Side-chain replacements in a nanobody directed at UPF0235 protein DCY98_01505

The target is UPF0235 protein DCY98_01505, from unclassified Nitrospinota.

Target sequence: MVLNLKEDKNGVVFTVKVQPRSSKNEICGIYGDAVKIKLTSPPVEGEANESLINFLSKSLNICKGQIEIIGGHKSKNKLIKMRGVKRERIEECLKQ

Starting nanobody sequence: EVQLVESGGGLVQAGGSLRLSCVASGIDIGESLLAWYRQPPGNERDWVATIVGSEKFYADSVKGRFTVSRDNAKNTLYLQMNSLEPEDTATYYCWDDENQIWGQGTLVTVSS

Predicted structure:
Amino acid sequence: MVLNLKEDKNGVVFTVKVQPRSSKNEICGIYGDAVKIKLTSPPVEGEANESLINFLSKSLNICKGQIEIIGGHKSKNKLIKMRGVKRERIEECLKQ
Amino acid sequence: EVQLVESGGGLVQAGGSLRLSCVASGIDIGESLLAWYRQPPGNERDWVATIVGSEKFYADSVKGRFTVSRDNAKNTLYLQMNSLEPEDTATYYCWDDENQIWGQGTLVTVSS
Repeated sequence: MVLNLKEDKNGVVFTVKVQPRSSKNEICGIYGDAVKIKLTSPPVEGEANESLINFLSKSLNICKGQIEIIGGHKSKNKLIKMRGVKRERIEECLKQ
Repeated sequence: EVQLVESGGGLVQAGGSLRLSCVASGIDIGESLLAWYRQPPGNERDWVATIVGSEKFYADSVKGRFTVSRDNAKNTLYLQMNSLEPEDTATYYCWDDENQIWGQGTLVTVSS
């Protein structure tokens, strides 16, 4: 399975599949063409989106301002843009 | 001056097809992150599709029915809409992330 990730000089764009109402926040690995992420938040759009951004910020040690949901705000499948991040950093986080 | 101008909207029966165009001027859209959004009557603007480089991303509600594409020679973004449903009725907007600009929109009405 290969993560569908676009990398350029400005950062990365990739898809996340969110599973809300989980027991803990967790990066679960690559599922299909996306990174599967469990969140403790309820499945309410705004809460899940905010929880996702907070979790990614902490997991990658980057500012929240570097992370943007650019598609799929109402969906479990969300398109994420991160500025100042390279593919290798994402791959490192997938290994735990 | 940087502008995005959508066209191709109109009235179509359910099951039909339309192709929307978004012509950019004042910028080169070649490597830009470009997107289509739509605003149904009385509702918020919703994401439809994004193209960045050669990669394409779609909202679940349109996947398999809509195709986003780009013609760099014409500096134009396209949205091919097939198997249209009444809930696809909306004003469709293009978006250029690099310049943070919207087009003025083109209305698509899908009748049952």

All structures and binding outcomes described here are computed predictions, not laboratory measurements.

Step 1. The replacement L33E puts an acid in place of a CDR1 leucine that rests against target I70. The variant is less likely to bind, by the model, and is set aside. No reliable complex emerges, but a charge is probably a poor substitute for a hydrophobic contact.

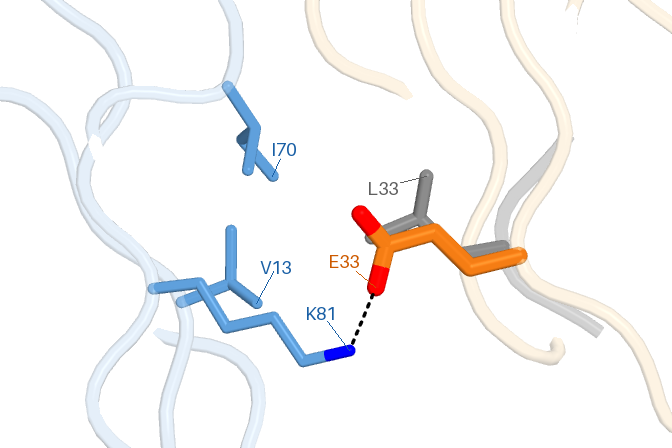
L33E with target V13, I70 and K81, showing the old side chain in gray, the new one in orange and target residues in blue. Throughout, dashed lines are the polar contacts of just the one model drawn; the description keeps to bonds found in a majority of the models.

Step 2. L33N exchanges the same leucine, the partner of target I70, for a neutral amide. It too comes out behind in the prediction. Its placement is uncertain, though the two results together suggest that the position prefers a nonpolar side chain.

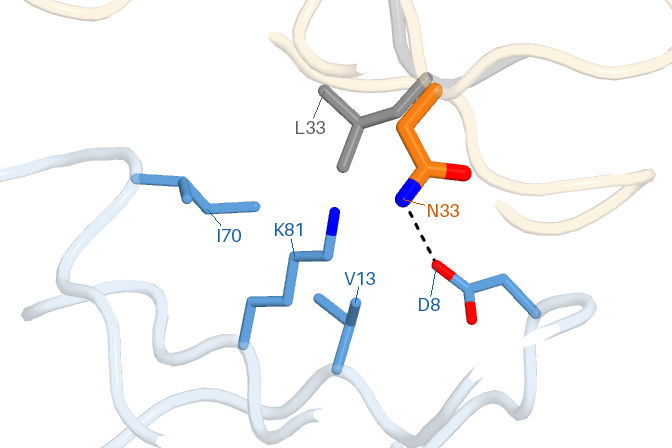
L33N with target D8, V13, I70 and K81.

Step 3. In CDR2, V52N replaces a valine lying against target K6. Binding is predicted to be weaker. The new contacts cannot be assigned; valine may suit the hydrocarbon stem of the lysine better than an amide does.

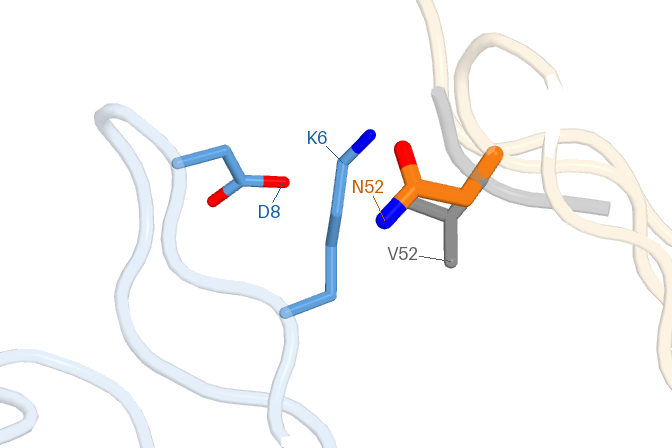
V52N with target K6 and D8.

Step 4. D97A removes a CDR3 carboxylate that forms a salt bridge with target K81 but also lies near the like charge of target E68. The replacement is predicted to be deleterious. The model settles on no clear arrangement, and alanine presumably gives up the bridge while offering little in return.

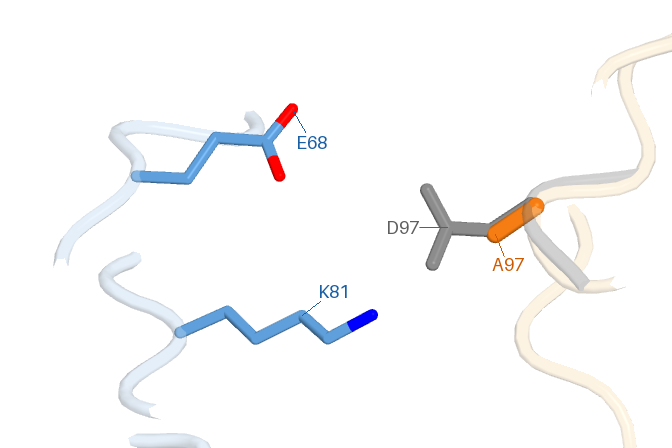
D97A, laid onto the parent's pose, with target E68 and K81.

Step 5. E55N shortens and neutralizes a CDR2 glutamate that hydrogen-bonds to target N4. The variant is predicted to bind more tightly and becomes the parent sequence, on which further replacements are made. N55 keeps that bond, adds one to the backbone of target L5 and lies against target K6. Nearby, the backbone of binder K56 bonds to target N4, and binder F57 reaches target F14. The shorter amide appears to let CDR2 sit closer.

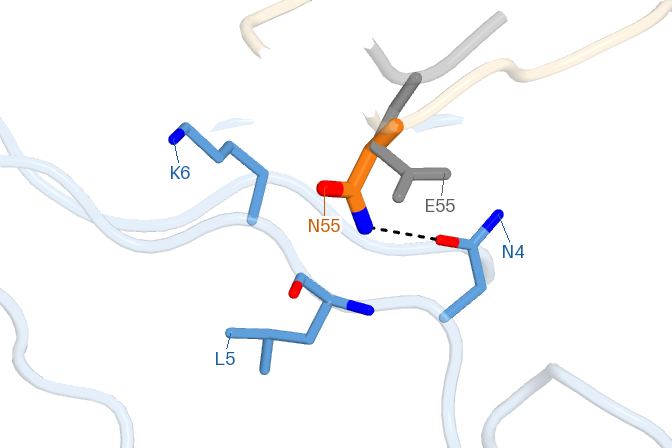
E55N with target N4, L5 and K6.

Step 6. D97Y substitutes tyrosine for the aspartate that pairs with target K81. It comes out far behind in the prediction, and D97 stays. There is no dependable structure to inspect, but in this parent sequence the ring apparently fails to make up for the salt bridge.

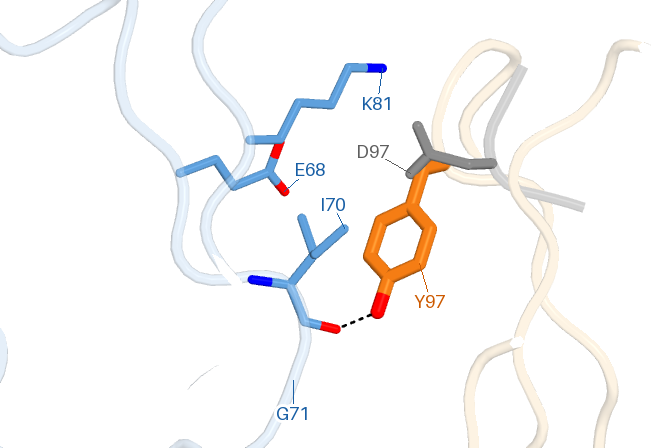
D97Y with target E68, I70, G71 and K81.

Step 7. V52M puts a long, flexible side chain where valine meets target K6. By the model, this variant is much less likely to bind. Its docking is unresolved. Since methionine is also nonpolar, size or shape is the likelier difficulty.

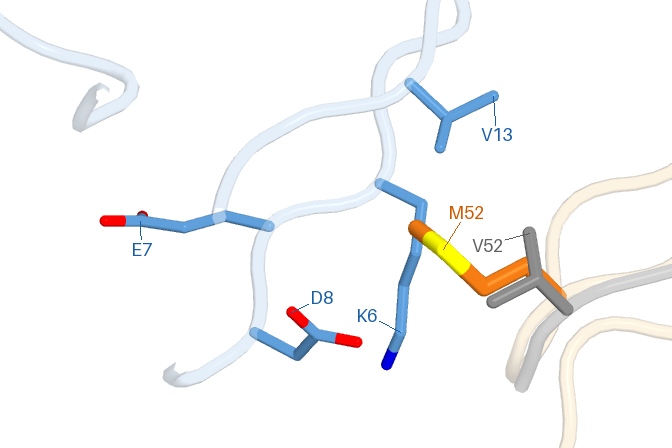
V52M, laid onto the parent's pose, with target K6, E7, D8 and V13.

Step 8. V52L enlarges the valine beside target K6 by a single carbon. The variant is predicted to bind more weakly. Leucine touches both K6 and V13 of the target, but binder F57 loses contact with target F14. The added bulk may disturb its neighbor, and all three replacements at position 52 point to a preference for a compact hydrophobic residue.

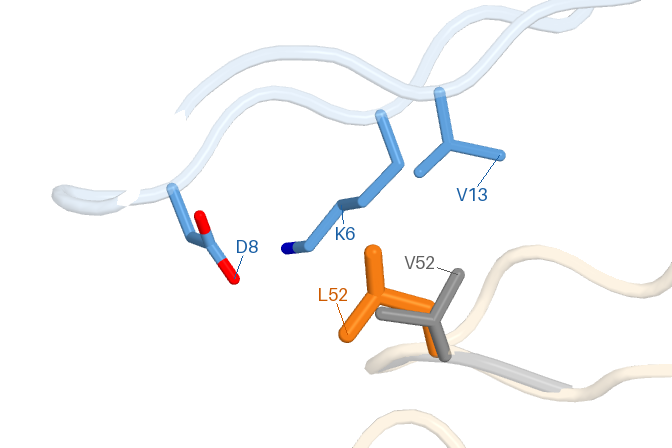
V52L with target K6, D8 and V13.

Step 9. F57N removes a CDR2 aromatic ring that lies across target N4, V13, F14 and L79. The change is predicted to be strongly deleterious. The model cannot place the variant with confidence; a small polar group probably leaves this largely hydrophobic patch uncovered.

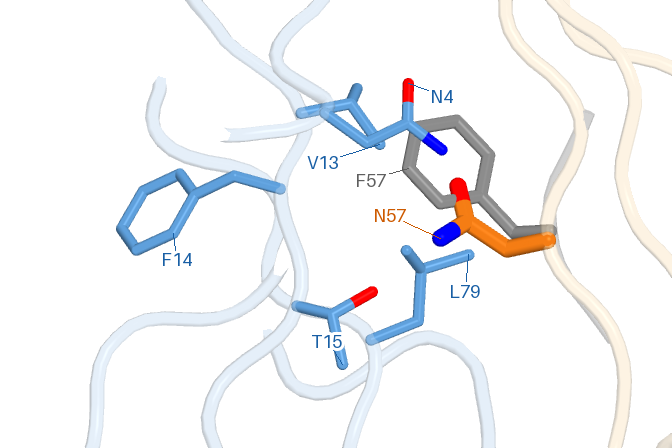
F57N, laid onto the parent's pose, with target N4, V13, F14, T15 and L79.

Step 10. N55Y replaces the asparagine that bonds to target N4 and the L5 backbone and touches K6. The variant comes out behind in the prediction. Tyrosine retains the backbone bond, lies against target L5 and K6 and hydrogen-bonds to target R87, but loses the bond to N4. A close fit at N4 may be worth more than the added contacts.

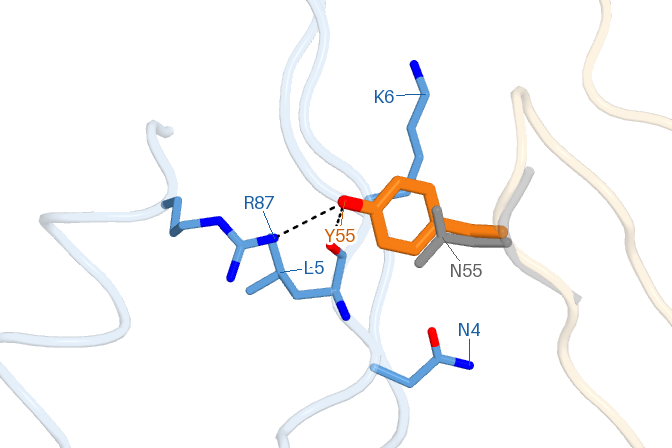
N55Y with target N4, L5, K6 and R87.

Step 11. N55Q keeps the amide that engages target N4, L5 and K6 but extends it by one methylene. Weaker binding is predicted, so N55 remains. The geometry is uncertain. Glutamine is as long as the original glutamate, which suggests that asparagine's advantage involves length and not merely the absence of charge.

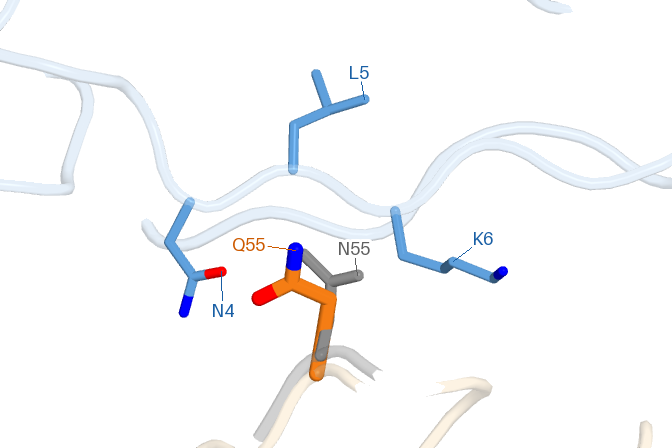
N55Q with target N4, L5 and K6.

Step 12. F57L offers an aliphatic side chain in place of the ring covering target N4, V13, F14 and L79. The variant is predicted to bind far more weakly. No trustworthy complex is obtained, but hydrophobicity alone seems insufficient here: the patch probably calls for a broad, flat ring.

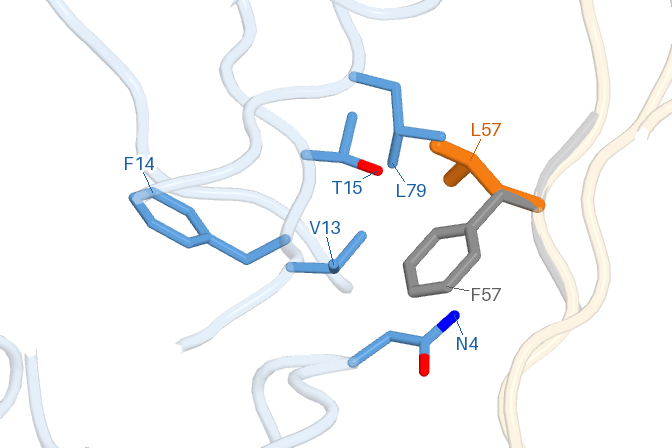
F57L, laid onto the parent's pose, with target N4, V13, F14, T15 and L79.

Step 13. S32R introduces arginine at a CDR1 serine that has no lasting contact with the target. The replacement is predicted to be beneficial and joins E55N in the parent sequence. Arginine finds no consistent partner either, although binder V52 now touches target V13. The contacts do not readily explain the gain, which may be indirect.

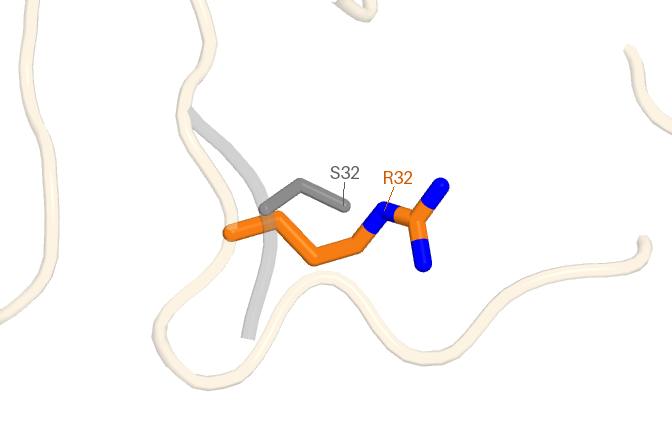
S32R, with no target residue near enough to be drawn.

Step 14. E31K reverses the charge of a CDR1 glutamate that only grazes target K6. The variant is more likely to bind, by the model, and the parent sequence now carries E31K+S32R+E55N. The new lysine makes no persistent contact with the target. Both CDR1 replacements make the loop more positive, so longer-range electrostatics or loop shape could be involved, but the contacts supply no explanation.

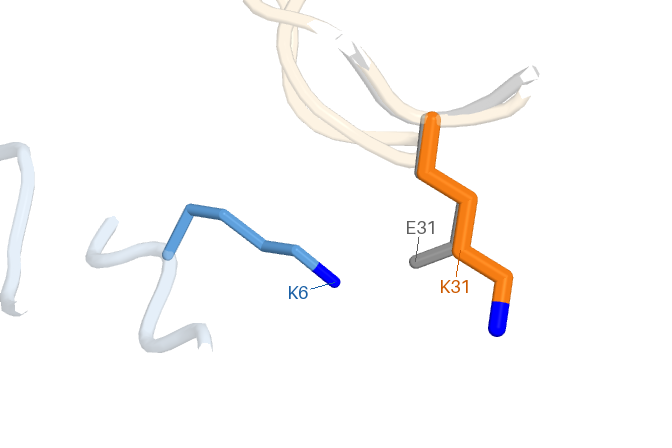
E31K with target K6.

Step 15. E98D shortens a CDR3 acid that has no regular partner on the target. It is predicted to be neutral and is not kept. Aspartate likewise stays unengaged, and a conservative change at such a position presumably alters little.

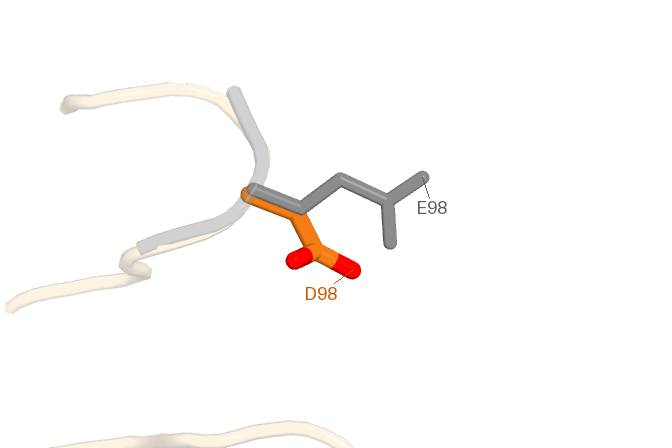
E98D, with no target residue near enough to be drawn.

Step 16. G53Y adds a large ring at a CDR2 glycine that just brushes target K6. The variant falls far behind the parent sequence in the prediction. Tyrosine lies against K6, but binder N55 loses both its contact with that lysine and its bond to the target L5 backbone. The backbone bond from binder K56 to target N4 also disappears. The ring seems to displace the loop, undoing much of what step 5 established.

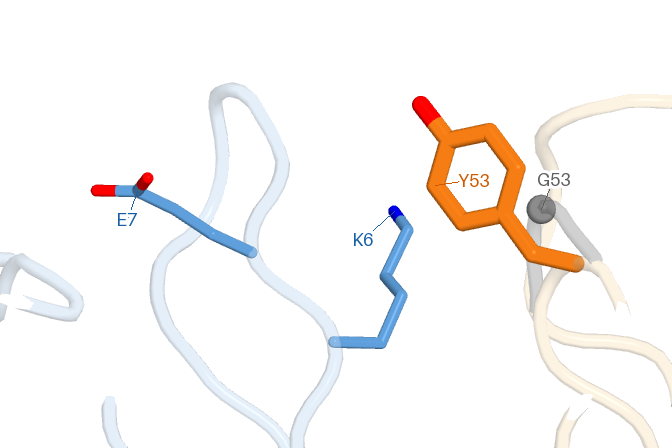
G53Y with target K6 and E7.

Step 17. F57Y adds a hydroxyl to the ring seated on target N4, V13, F14 and L79. Predicted binding is about the same, and phenylalanine is retained. Tyrosine hydrogen-bonds to the backbone of target N4 and V13 and still covers N4, V13 and L79, though no longer F14. The ring seems to be what matters, with the new bonds perhaps offset by the lost contact and the cost of stripping water from the hydroxyl.

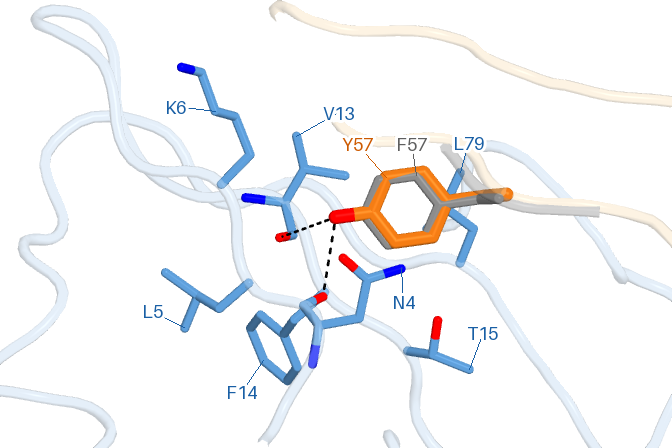
F57Y with target N4, L5, K6, V13, F14, T15 and L79.

Step 18. D97Y is made on the current parent sequence, where the aspartate still forms its salt bridge with target K81. This time the variant is predicted to bind more tightly, and it is kept. Tyrosine hydrogen-bonds to target E68 and lies against E68, I70 and K81. Binder L33 regains contact with target I70, the backbone of binder Y58 bonds to target N77, and binder D60 trades a hydrogen bond to target S75 for a salt bridge with target K17. Only E31K+S32R distinguishes this variant from that of step 6. The altered CDR1 may therefore allow a seating that accommodates the ring, although neither replacement can be credited alone.

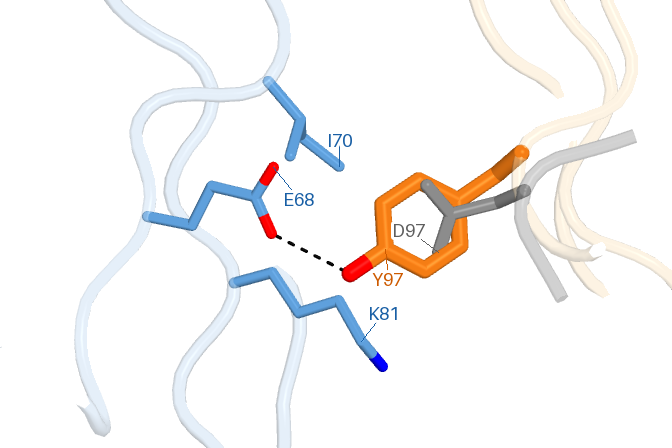
D97Y with target E68, I70 and K81.

The best design overall carries E31K+S32R+E55N+D97Y. It comes out far ahead of the starting nanobody in the prediction, and its interface is modelled with confidence.

Final sequence: EVQLVESGGGLVQAGGSLRLSCVASGIDIGKRLLAWYRQPPGNERDWVATIVGSNKFYADSVKGRFTVSRDNAKNTLYLQMNSLEPEDTATYYCWDYENQIWGQGTLVTVSS

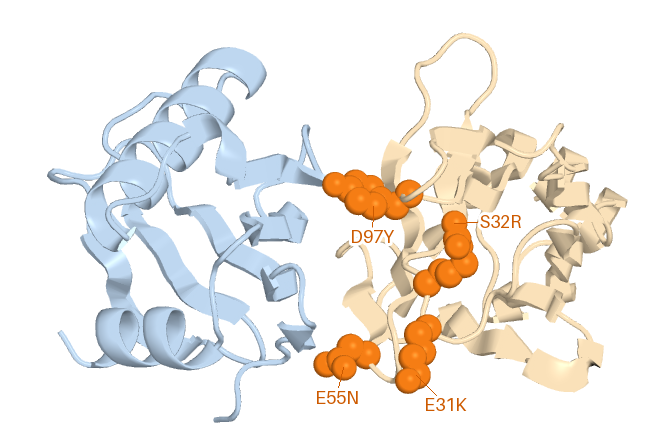
The whole final complex, with the target in pale blue, the binder in pale orange and the side chains that differ from the start as orange spheres.

The predictions favor a closely fitted CDR2. Binder position 57 needs an aromatic ring, phenylalanine or tyrosine, over target V13 and L79. Position 55 does best with the short amide of asparagine at target N4, position 52 with valine at target K6, and position 53 with glycine rather than a bulky ring. Around target I70, the model prefers leucine at binder 33 and tyrosine at 97. The tyrosine is favored only in the design with basic residues at 31 and 32, which themselves help without steady contact.

Framework residues, untested by replacement, complete the modelled interface. Binder W47 and T50 rest on target L79, with W47 also covering G71 and G72, and binder Y37 bonds to the backbone of target I70. Binder E44 and D46 pair with target K74, binder D60 with target K17, and binder K63 with target D33, despite lying near the like charge of K17.

The predictions disfavor polar residues at binder positions 33 and 52, larger side chains at 52, 53 and 55, loss of the ring at 57, and giving up the salt bridge at 97 without contacts to replace it. An added contact is a poor bargain in this model when it disrupts the fit of CDR2 against the target.